The target is the bacterial ribonuclease VapC.

Target sequence: MILLDSSAWIEYFTKGPLSKEITHTIKSEEDILVPTIVIFEVYRKIKQLVSAEEGLIATAFLSSFDSIELTREIALSAADLSSEHHLGMADSFILATAQHHNALLITLDHDFIKIPGVKVLKRK

Starting nanobody, numbered sequentially along the chain: EVQLVESGGGLVQPGGSLRLSCTASGMISKILGMGWYRQAPGNQRELAATIFTGQPPRYADSVKGRFTISRDKNTVYLQMNSLKPEDTAVYYCHLVALLSGYGIKRYWGQGTQVTVSS

Co-folded model of the target and the binder:
């Protein structure tokens, strides 16, 4: 079970240098979780980078996976993680969601490098 | 190969109704969206209605309240009520799909003529 954050999804949709590794991960994994905050971030960024229509297509693709809504339980855990790891709000919600579901968080964001249960993808 | 089969066009009087349908077939991994675009003579193709997976239907302002888009699996429908002469156009089915090995692709139907005149 894996959870890609918005950085990983944007890399996938924009065909960045790591997009082949991310594509392989998506095809090999049966259970992919998508928090609704990731949908927000991907839609906003693809809309900015490409177009509104491409943003809607990206979110339609994300909607084909298990969508995880923000709950009170996840929000409280995220607040604790934010303080513990000095994470911004979005990153803390994403990490809390991954931990609540025992999912491996996959990201390109170096801010996660020291956090257990996170795989940070690096450019070669 | 992906195929789109459209039906339901024709000639109708102002105030009348038509229902368009479009069925997608072929090796499609996932349908991400289906919709209808239209093109009147001398104009550019424009959105009439679209429905993306996990999202509410979207309509052009000119058809809101008169047209209803719906989707059942691989088939998209456009119920067109209270038709006006301005709705006269070729209506094209649009498909956005994920194909195994090829990624996200867009497909257009051949078009079906809708003519609203007395």
């Amino acid at each position: 079970m894996i959870l890609l954050d918005s950085s990983a999804w944007i890399e996938y949709f924009t065909k960045g240098p790591l997009s082949k590794e991310i594509t392989h991960t998506i095809k090999s994994e049966e259970d992919i979780l998508v928090p609704t905050i990731v949908i927000f971030e991907v839609y906003r960024k693809i809309k900015q980078l490409v177009s509104a229509e491409e943003g809607l297509i990206a979110t339609a693709f994300l909607s084909s996976f298990d969508s995880i809504e923000l709950t009170r339980e996840i929000a409280l855990s995220a607040a604790d993680l934010s303080s513990e790891h000095h994470l911004g709000m979005a990153d803390s919600f994403i990490l809390a969601t991954a931990q609540h579901h025992n999912a491996l968080l996959i990201t390109l964001d170096h801010d996660f490098i020291k956090i257990p249960g996170v795989k940070v993808l690096k450019r070669k | 190969e992906v195929q789109l089969v459209e039906s339901g066009g024709g000639l109708v009087q102002p105030g009348g109704s038509l229902r368009l349908s479009c069925t997608a077939s072929g090796m499609i991994s996932k349908i991400l969206g289906m919709g209808w675009y239209r093109q009147a003579p001398g104009n550019q193709r424009e959105l009439a209605a679209t429905i993306f997976t996990g999202q509410p239907p979207r309509y052009a302002d000119s058809v809101k309240g008169r047209f209803t888009i719906s989707r059942d699996k691989n088939t998209v429908y456009l119920q067109m009520n209270s038709l006006k002469p301005e709705d006269t156009a070729v209506y094209y089915c649009h498909l956005v799909a994920l194909l195994s090995g090829y990624g996200i692709k867009r497909y257009w139907g051949q078009g079906t003529q809708v003519t609203v005149s007395s």

All structures and outcomes described here are unverified computer predictions, not measurements.

The first trial introduces T53K/Q55V/V96L, and the binder is predicted to hold the target far less firmly than its parent, the best design so far. In the parent's CDR2, Gln55 hydrogen-bonds to target Thr59 and the backbone of Leu56, while Thr53 grazes target Ala60 and Ser63. Val96 in CDR3 rests against target Ile57. Valine cannot make glutamine's side-chain hydrogen bonds, and the other two replacements need more room. The variant has no reliable modelled pose, so these explanations remain conjecture.

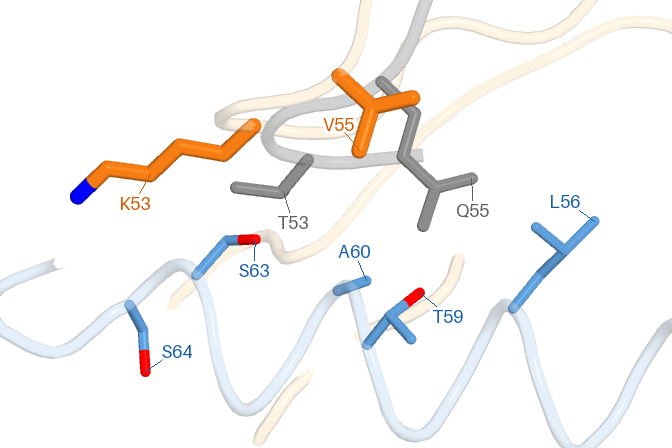
Q55V and T53K with target Leu56, Thr59, Ala60 and Ser63, showing old side chains in gray, new ones in orange and target residues in blue. In every panel, a dashed line is a polar contact in that particular model; the discussion ignores those that don't recur across predictions.

For the F52Y/T53A variant, binding probably improves. The binder's Phe52 lies against Leu56 and Ile57 on a target helix. Tyrosine keeps that packing, extends it to Ala60 and adds a hydrogen bond to target Glu53, a natural partner for a hydroxyl. Binder Ala53 is as peripheral as the threonine it replaces, and Ile104 loses contact with target Ile57. Tyrosine is the likelier source of the gain, although it is not tested alone. This variant becomes the parent.

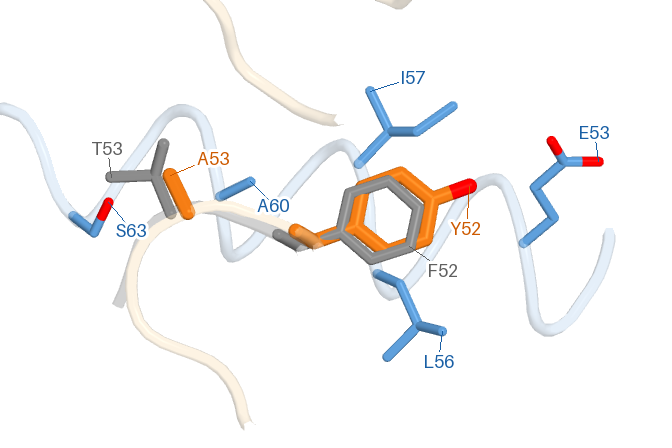
F52Y and T53A with target Glu53, Leu56, Ile57 and Ala60.

The combination K30S/Y52I/I104E pushes predicted binding sharply downward. In the parent, Lys30 in CDR1 leans on target Ser64, and Ile104 in CDR3 on Phe61. Serine shortens the first contact residue, glutamate brings a charge to a hydrophobic contact, and isoleucine removes both ring and hydroxyl from position 52. Any of these could be costly, and no dependable pose emerges to distinguish them.

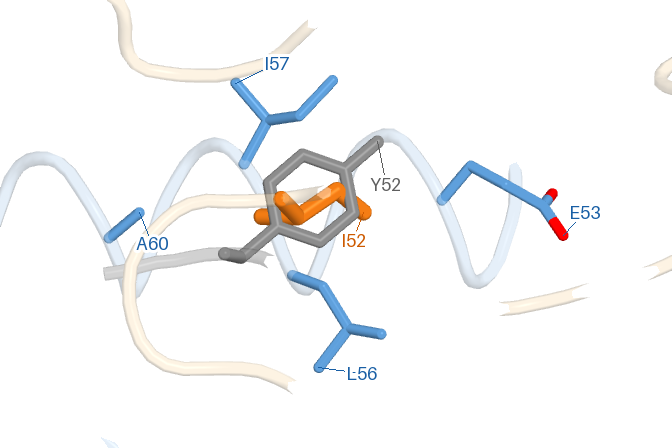
Y52I with target Glu53, Leu56, Ile57 and Ala60.

The next binder carries Y52K/I104Y/R106H and is predicted to underperform the parent by a wide margin. Lysine gives up the Tyr52 ring, and tyrosine adds bulk where Ile104 meets target Phe61. Histidine, shorter and mostly uncharged, replaces the CDR3 arginine that forms a salt bridge with target Glu54. The model cannot place this variant with confidence, and no single mutation can be blamed.

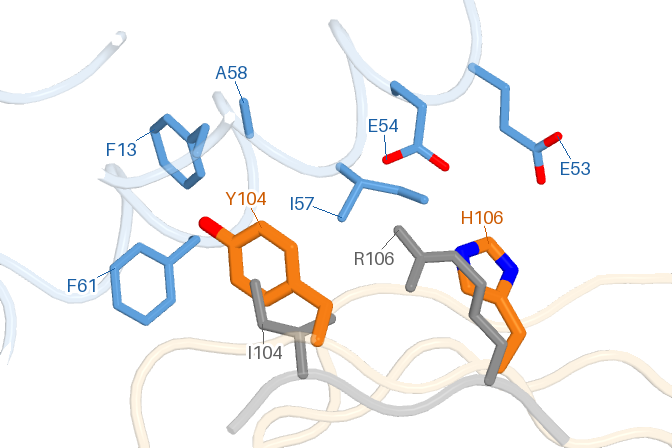
I104Y and R106H laid onto the parent's pose, with target Phe13, Glu54, Ile57 and Phe61.

With A53P/R106I, the modelled complex seems much more loosely bound. Binder Ala53 hardly reaches target Ala60 and Ser63, but proline could distort the CDR2 backbone beside Tyr52. Isoleucine at 106 offers target Glu54 neither a charge nor a hydrogen bond. Again there is no trustworthy pose against which to check either idea.

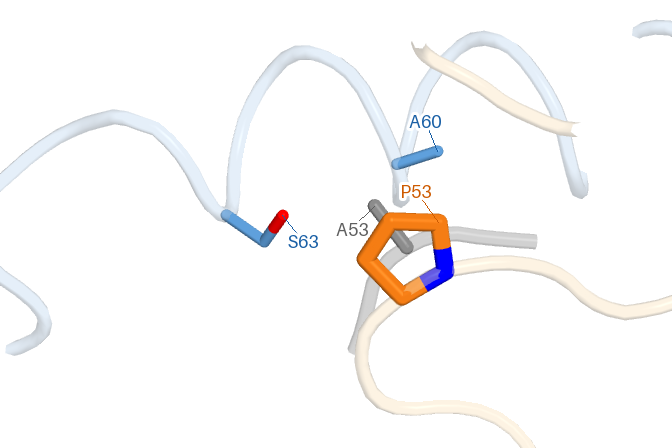
A53P laid onto the parent's pose, with target Ala60 and Ser63.

With G101D/K105E in CDR3, the binder is expected to bind more tightly. Neither original residue has a steady target contact. Asp101 only brushes target Lys27, and Glu105 has no lasting partner. The clearer changes lie elsewhere: binder Tyr102 now packs against target Ile26 and Phe61, and Lys30 exchanges packing on Ser64 for a hydrogen bond. The mutations may act indirectly, through loop shape or added negative charge. Both are carried into the new parent.

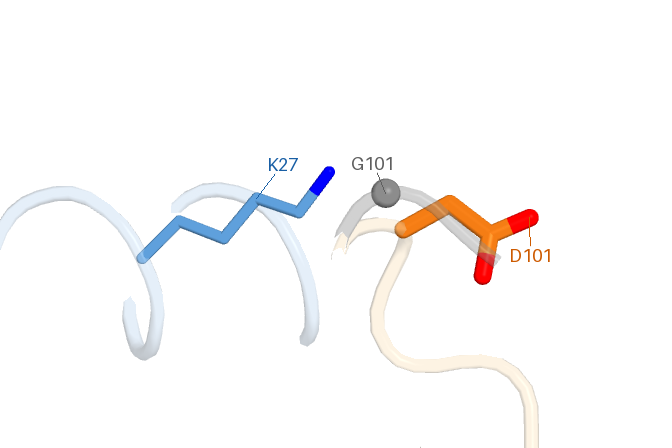
G101D with target Lys27.

With L98M/Y102F, also in CDR3, the binder is predicted to hold the target about as firmly. Methionine takes over leucine's hydrophobic contact with target Phe61. Phe102 retains tyrosine's contacts with target Ile26, Lys27 and Phe61, reaches Phe65 and makes a backbone hydrogen bond to Tyr12. The hydroxyl at 102 thus appears dispensable here, but the extra contacts bring no clear gain, and the parent stays.

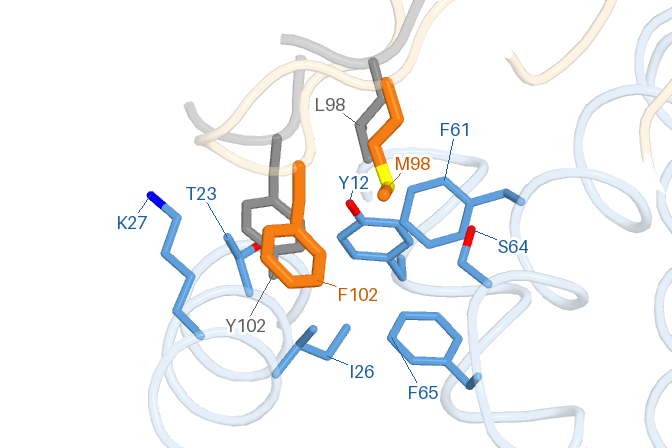
Y102F and L98M with target Tyr12, Ile26, Lys27, Phe61 and Phe65.

For the R58P/Y102F variant, binding probably deteriorates. Phe102 again keeps the ring contacts and bonds through its backbone to target Tyr12. In CDR2, Pro58 touches target Leu56 as arginine does, while binder Lys30 loses its hydrogen bond to Ser64. Since Y102F is tolerated in the previous trial, suspicion falls on the proline, which removes a charge and constrains the backbone.

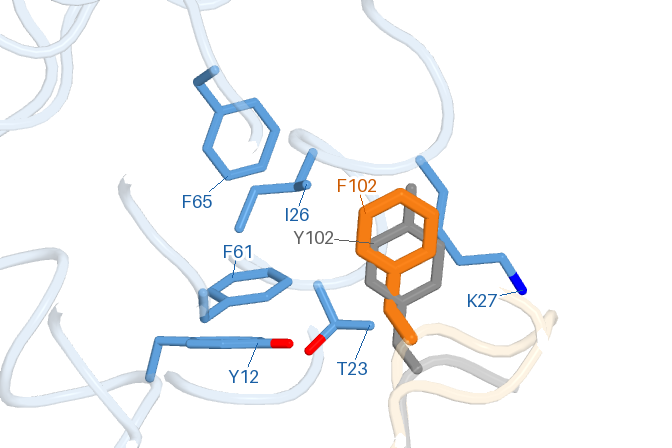
Y102F with target Tyr12, Ile26, Lys27 and Phe61.

The pair R58L/V96F pushes predicted binding downward. Leu58 scarcely reaches target Leu56, against which the longer arginine packs. Phe96 keeps valine's contact with target Ile57 and also presses on Glu53. Meanwhile, binder Tyr52 loses its hydrogen bond to Glu53, Gln55 its packing on Leu56, and Arg106 its salt bridge to Glu54. The large ring may crowd this polar region, though the loss of Arg58 could also contribute.

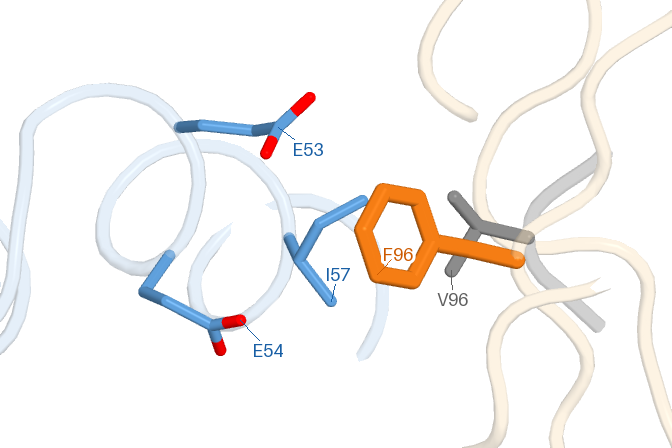
V96F with target Glu53, Glu54 and Ile57.

A binder carrying K30R/A53S/S100P roughly matches the parent in predicted binding. Arg30 packs against target Ser64 without lysine's hydrogen bond, and Ser53 gives up alanine's snug contact with target Ala60. In CDR3, Pro100 skims target Lys27 just as serine does, while Ile104 shifts from target Ile57 to Phe13. These small exchanges may cancel, and the parent is retained.

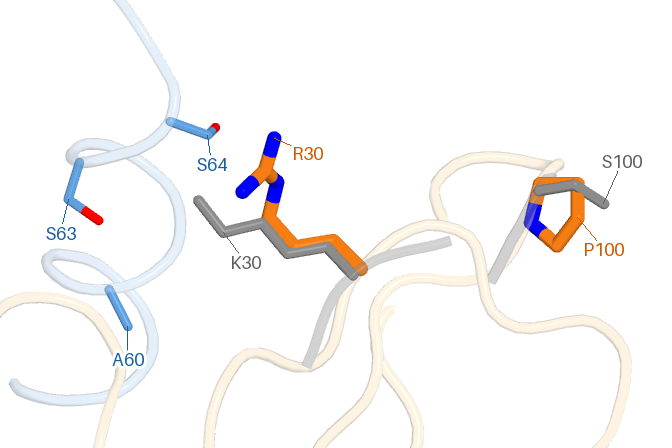
K30R and S100P with target Ala60, Ser63 and Ser64.

With Y52F/D101A, the modelled complex seems far more loosely bound. Phe52 still packs against target Leu56 and Ile57 but has no hydroxyl for Glu53. Ala101 trades aspartate's glancing contact with target Lys27 for one with Phe61. Binder Tyr102 also loses Phe61, and Lys30 its hydrogen bond to Ser64. Each mutation undoes part of an earlier gain, and their costs cannot be separated.

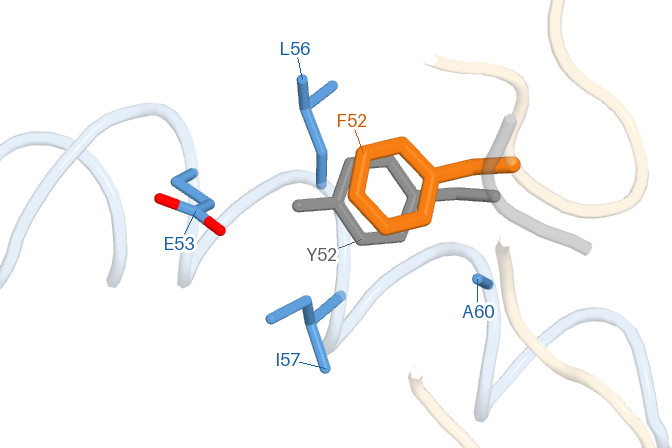
Y52F with target Glu53, Leu56, Ile57 and Ala60.

With K30R/S100P/R106H, the binder is expected to bind more tightly. Arg30 now both packs against target Ser64 and hydrogen-bonds to it, while Pro100 remains marginal. His106 replaces the salt bridge to target Glu54 with a hydrogen bond, and Ile104 again moves from Ile57 to Phe13. Compared with the neutral K30R/A53S/S100P trial, this variant differs only in having Ala53 and His106, so one or both probably supply the advantage. Evidently the model does not require a salt bridge at 106. This variant becomes the parent.

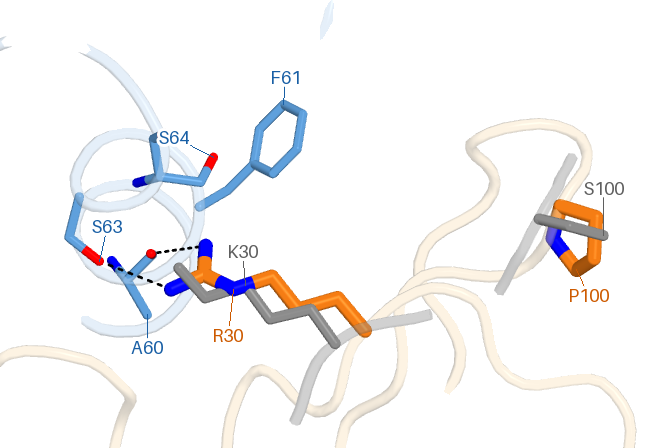
K30R and S100P with target Ala60, Phe61, Ser63 and Ser64.

With L32W/P100Y, the binder is predicted to hold the target much less firmly. The parent's Leu32, in CDR1, fits against target Ala60 and Phe61, where tryptophan may simply be too large. Tyrosine at 100 adds further bulk near target Lys27 and removes proline's constraint on the loop. No convincing pose is found, so crowding is only an inference.

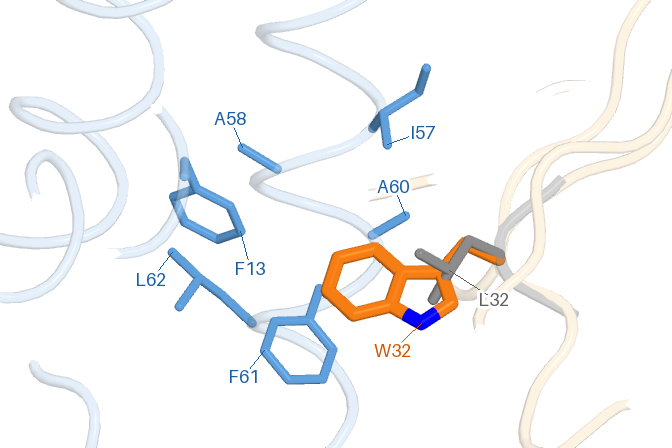
L32W laid onto the parent's pose, with target Phe13, Ile57, Ala60 and Phe61.

For the R30L/Y102V variant, binding probably weakens. Leu30 packs against target Phe61 in place of arginine's contacts with Ser64. Val102 makes no steady contact, forfeiting tyrosine's packing on target Ile26, Lys27 and Phe61 and its backbone bond to Tyr12. Binder Asp101 gains a salt bridge to Lys27, which apparently cannot offset the combined losses.

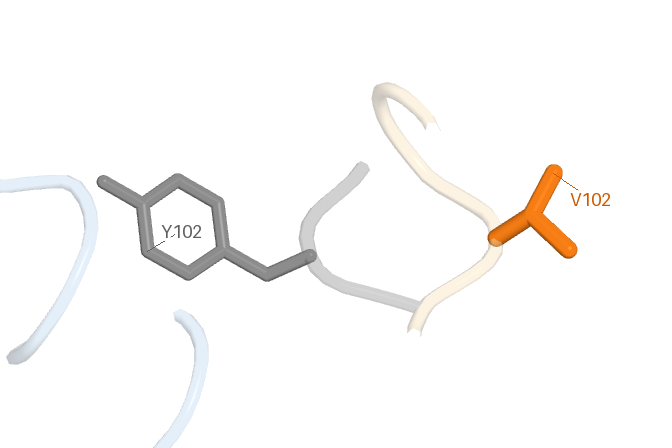
Y102V, with the parent binder laid onto the new pose.

The pair S29L/P56G leaves predicted binding essentially where it was. Binder positions 29 in CDR1 and 56 in CDR2 have no steady target contact before or after, which may explain the tolerance. The hydrogen bond from binder Tyr52 to target Glu53 disappears without a clear penalty, a caution against explaining outcomes by one bond. The parent is unchanged.

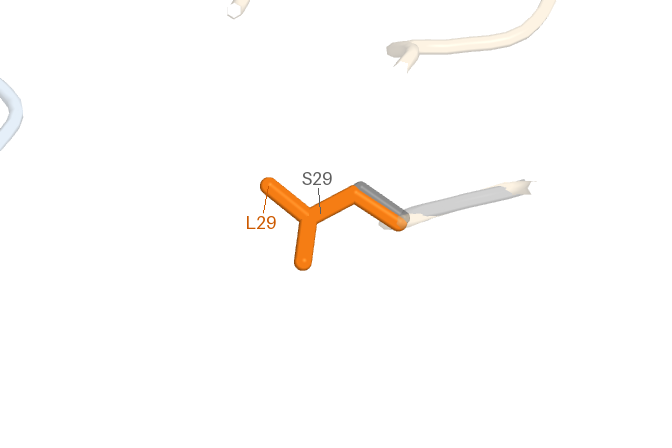
S29L, with no target residue close enough to be drawn.

A binder carrying Y52N/Y102D is predicted to fall far short of the parent. Asn52 only grazes the target's Leu56 and Ile57 and makes no bond to Glu53. Asp102 touches target Thr23 and forms a salt bridge with Lys27, but abandons Tyr12, Ile26 and Phe61. Binder Leu32 also loses Ala60. Small polar groups seem poor substitutes for two rings that cover hydrophobic surface.

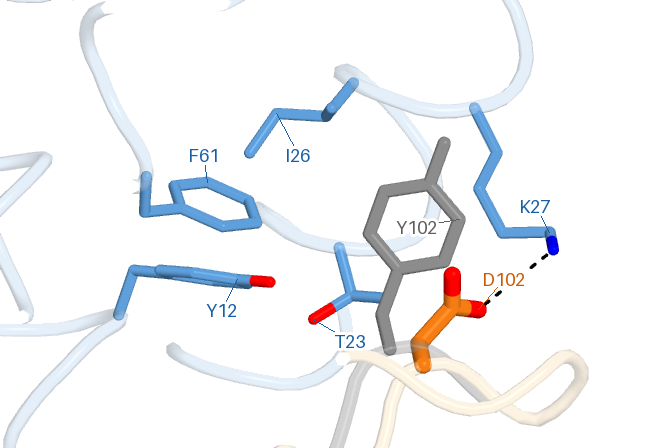
Y102D with target Tyr12, Thr23, Ile26, Lys27 and Phe61.

With I31L/Y52F/D101Y, the modelled complex seems much more loosely bound. Position 31 in CDR1 makes no steady contact with either side chain. Phe52 again keeps its packing but lacks the bond to target Glu53, and Tyr101 grazes target Lys27 instead of Thr23. Neighboring Tyr102 loses target Tyr12 and Ile26, and Leu32 loses Ala60. This echoes Y52F/D101A, suggesting that Tyr52, Asp101 or both help to seat the binder.

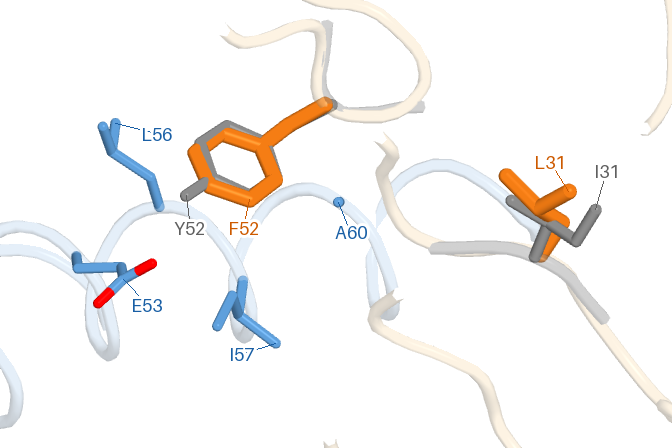
Y52F and I31L with target Glu53, Leu56, Ile57 and Ala60.

With L98Y/Y102L/E105D, the binder is expected to bind about as tightly. Tyr98 preserves leucine's contact with target Phe61, Leu102 loses all of tyrosine's steady contacts, and Asp105 loses glutamate's faint touch on target Lys15. Binder Gln55 and His106 also lose their bonds to target Thr59 and Glu54. Arg30 may compensate by packing on target Phe61 and Phe65 and bonding to the Ser64 backbone, but the contacts do not fully explain the tie. The parent stays.

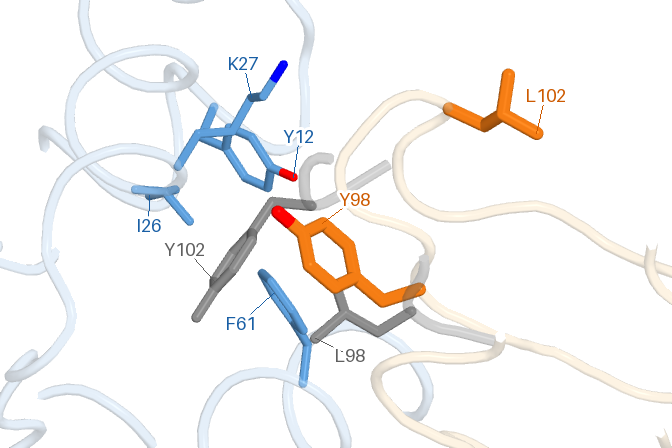
Y102L and L98Y, with the parent binder laid onto the new pose and target Tyr12, Ile26, Lys27 and Phe61 drawn.

The best design overall carries K30R/F52Y/T53A/S100P/G101D/K105E/R106H. It has a confidently modelled interface and is predicted to bind far better than the starting nanobody.

Final sequence: EVQLVESGGGLVQPGGSLRLSCTASGMISRILGMGWYRQAPGNQRELAATIYAGQPPRYADSVKGRFTISRDKNTVYLQMNSLKPEDTAVYYCHLVALLPDYGIEHYWGQGTQVTVSS

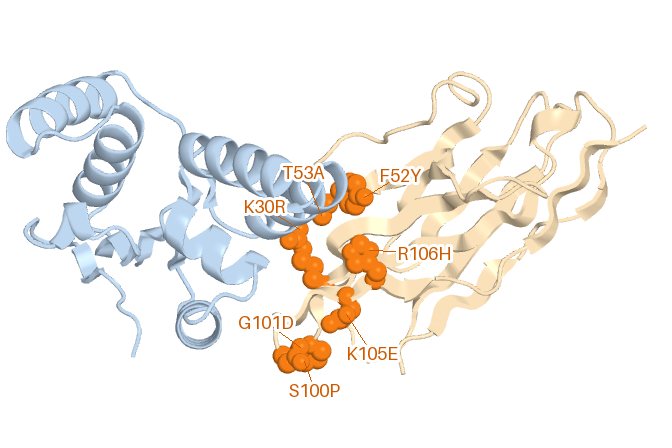
The whole final complex, with the target in pale blue, the binder in pale orange and side chains that differ from the start as orange spheres.

The predictions favor a binder that covers the target's hydrophobic Leu56, Ile57, Ala60 and Phe61 and supplies hydrogen bonds around them. Tyrosine at binder position 52 does both. Moderately sized hydrophobic residues suit 32, 96 and 104, while 98 accepts leucine, methionine or tyrosine in the combinations tried. An aromatic ring at 102 extends the interface to target Ile26 and Lys27, although one variant manages without it.

Among the polar partners, the predictions favor binder Arg30 for target Ser64, framework Tyr37 for Glu53, Gln55 for Thr59 and the Leu56 backbone, and His106 for Glu54. Arg58 is worth keeping against Leu56, as is the acidic pair at 101 and 105 despite its sparse contacts. Changes to approach warily are replacement of Tyr52, large rings at 32 or 96, proline at 53 or 58, and acidic residues at 102 or 104, though each is tested only alongside other mutations.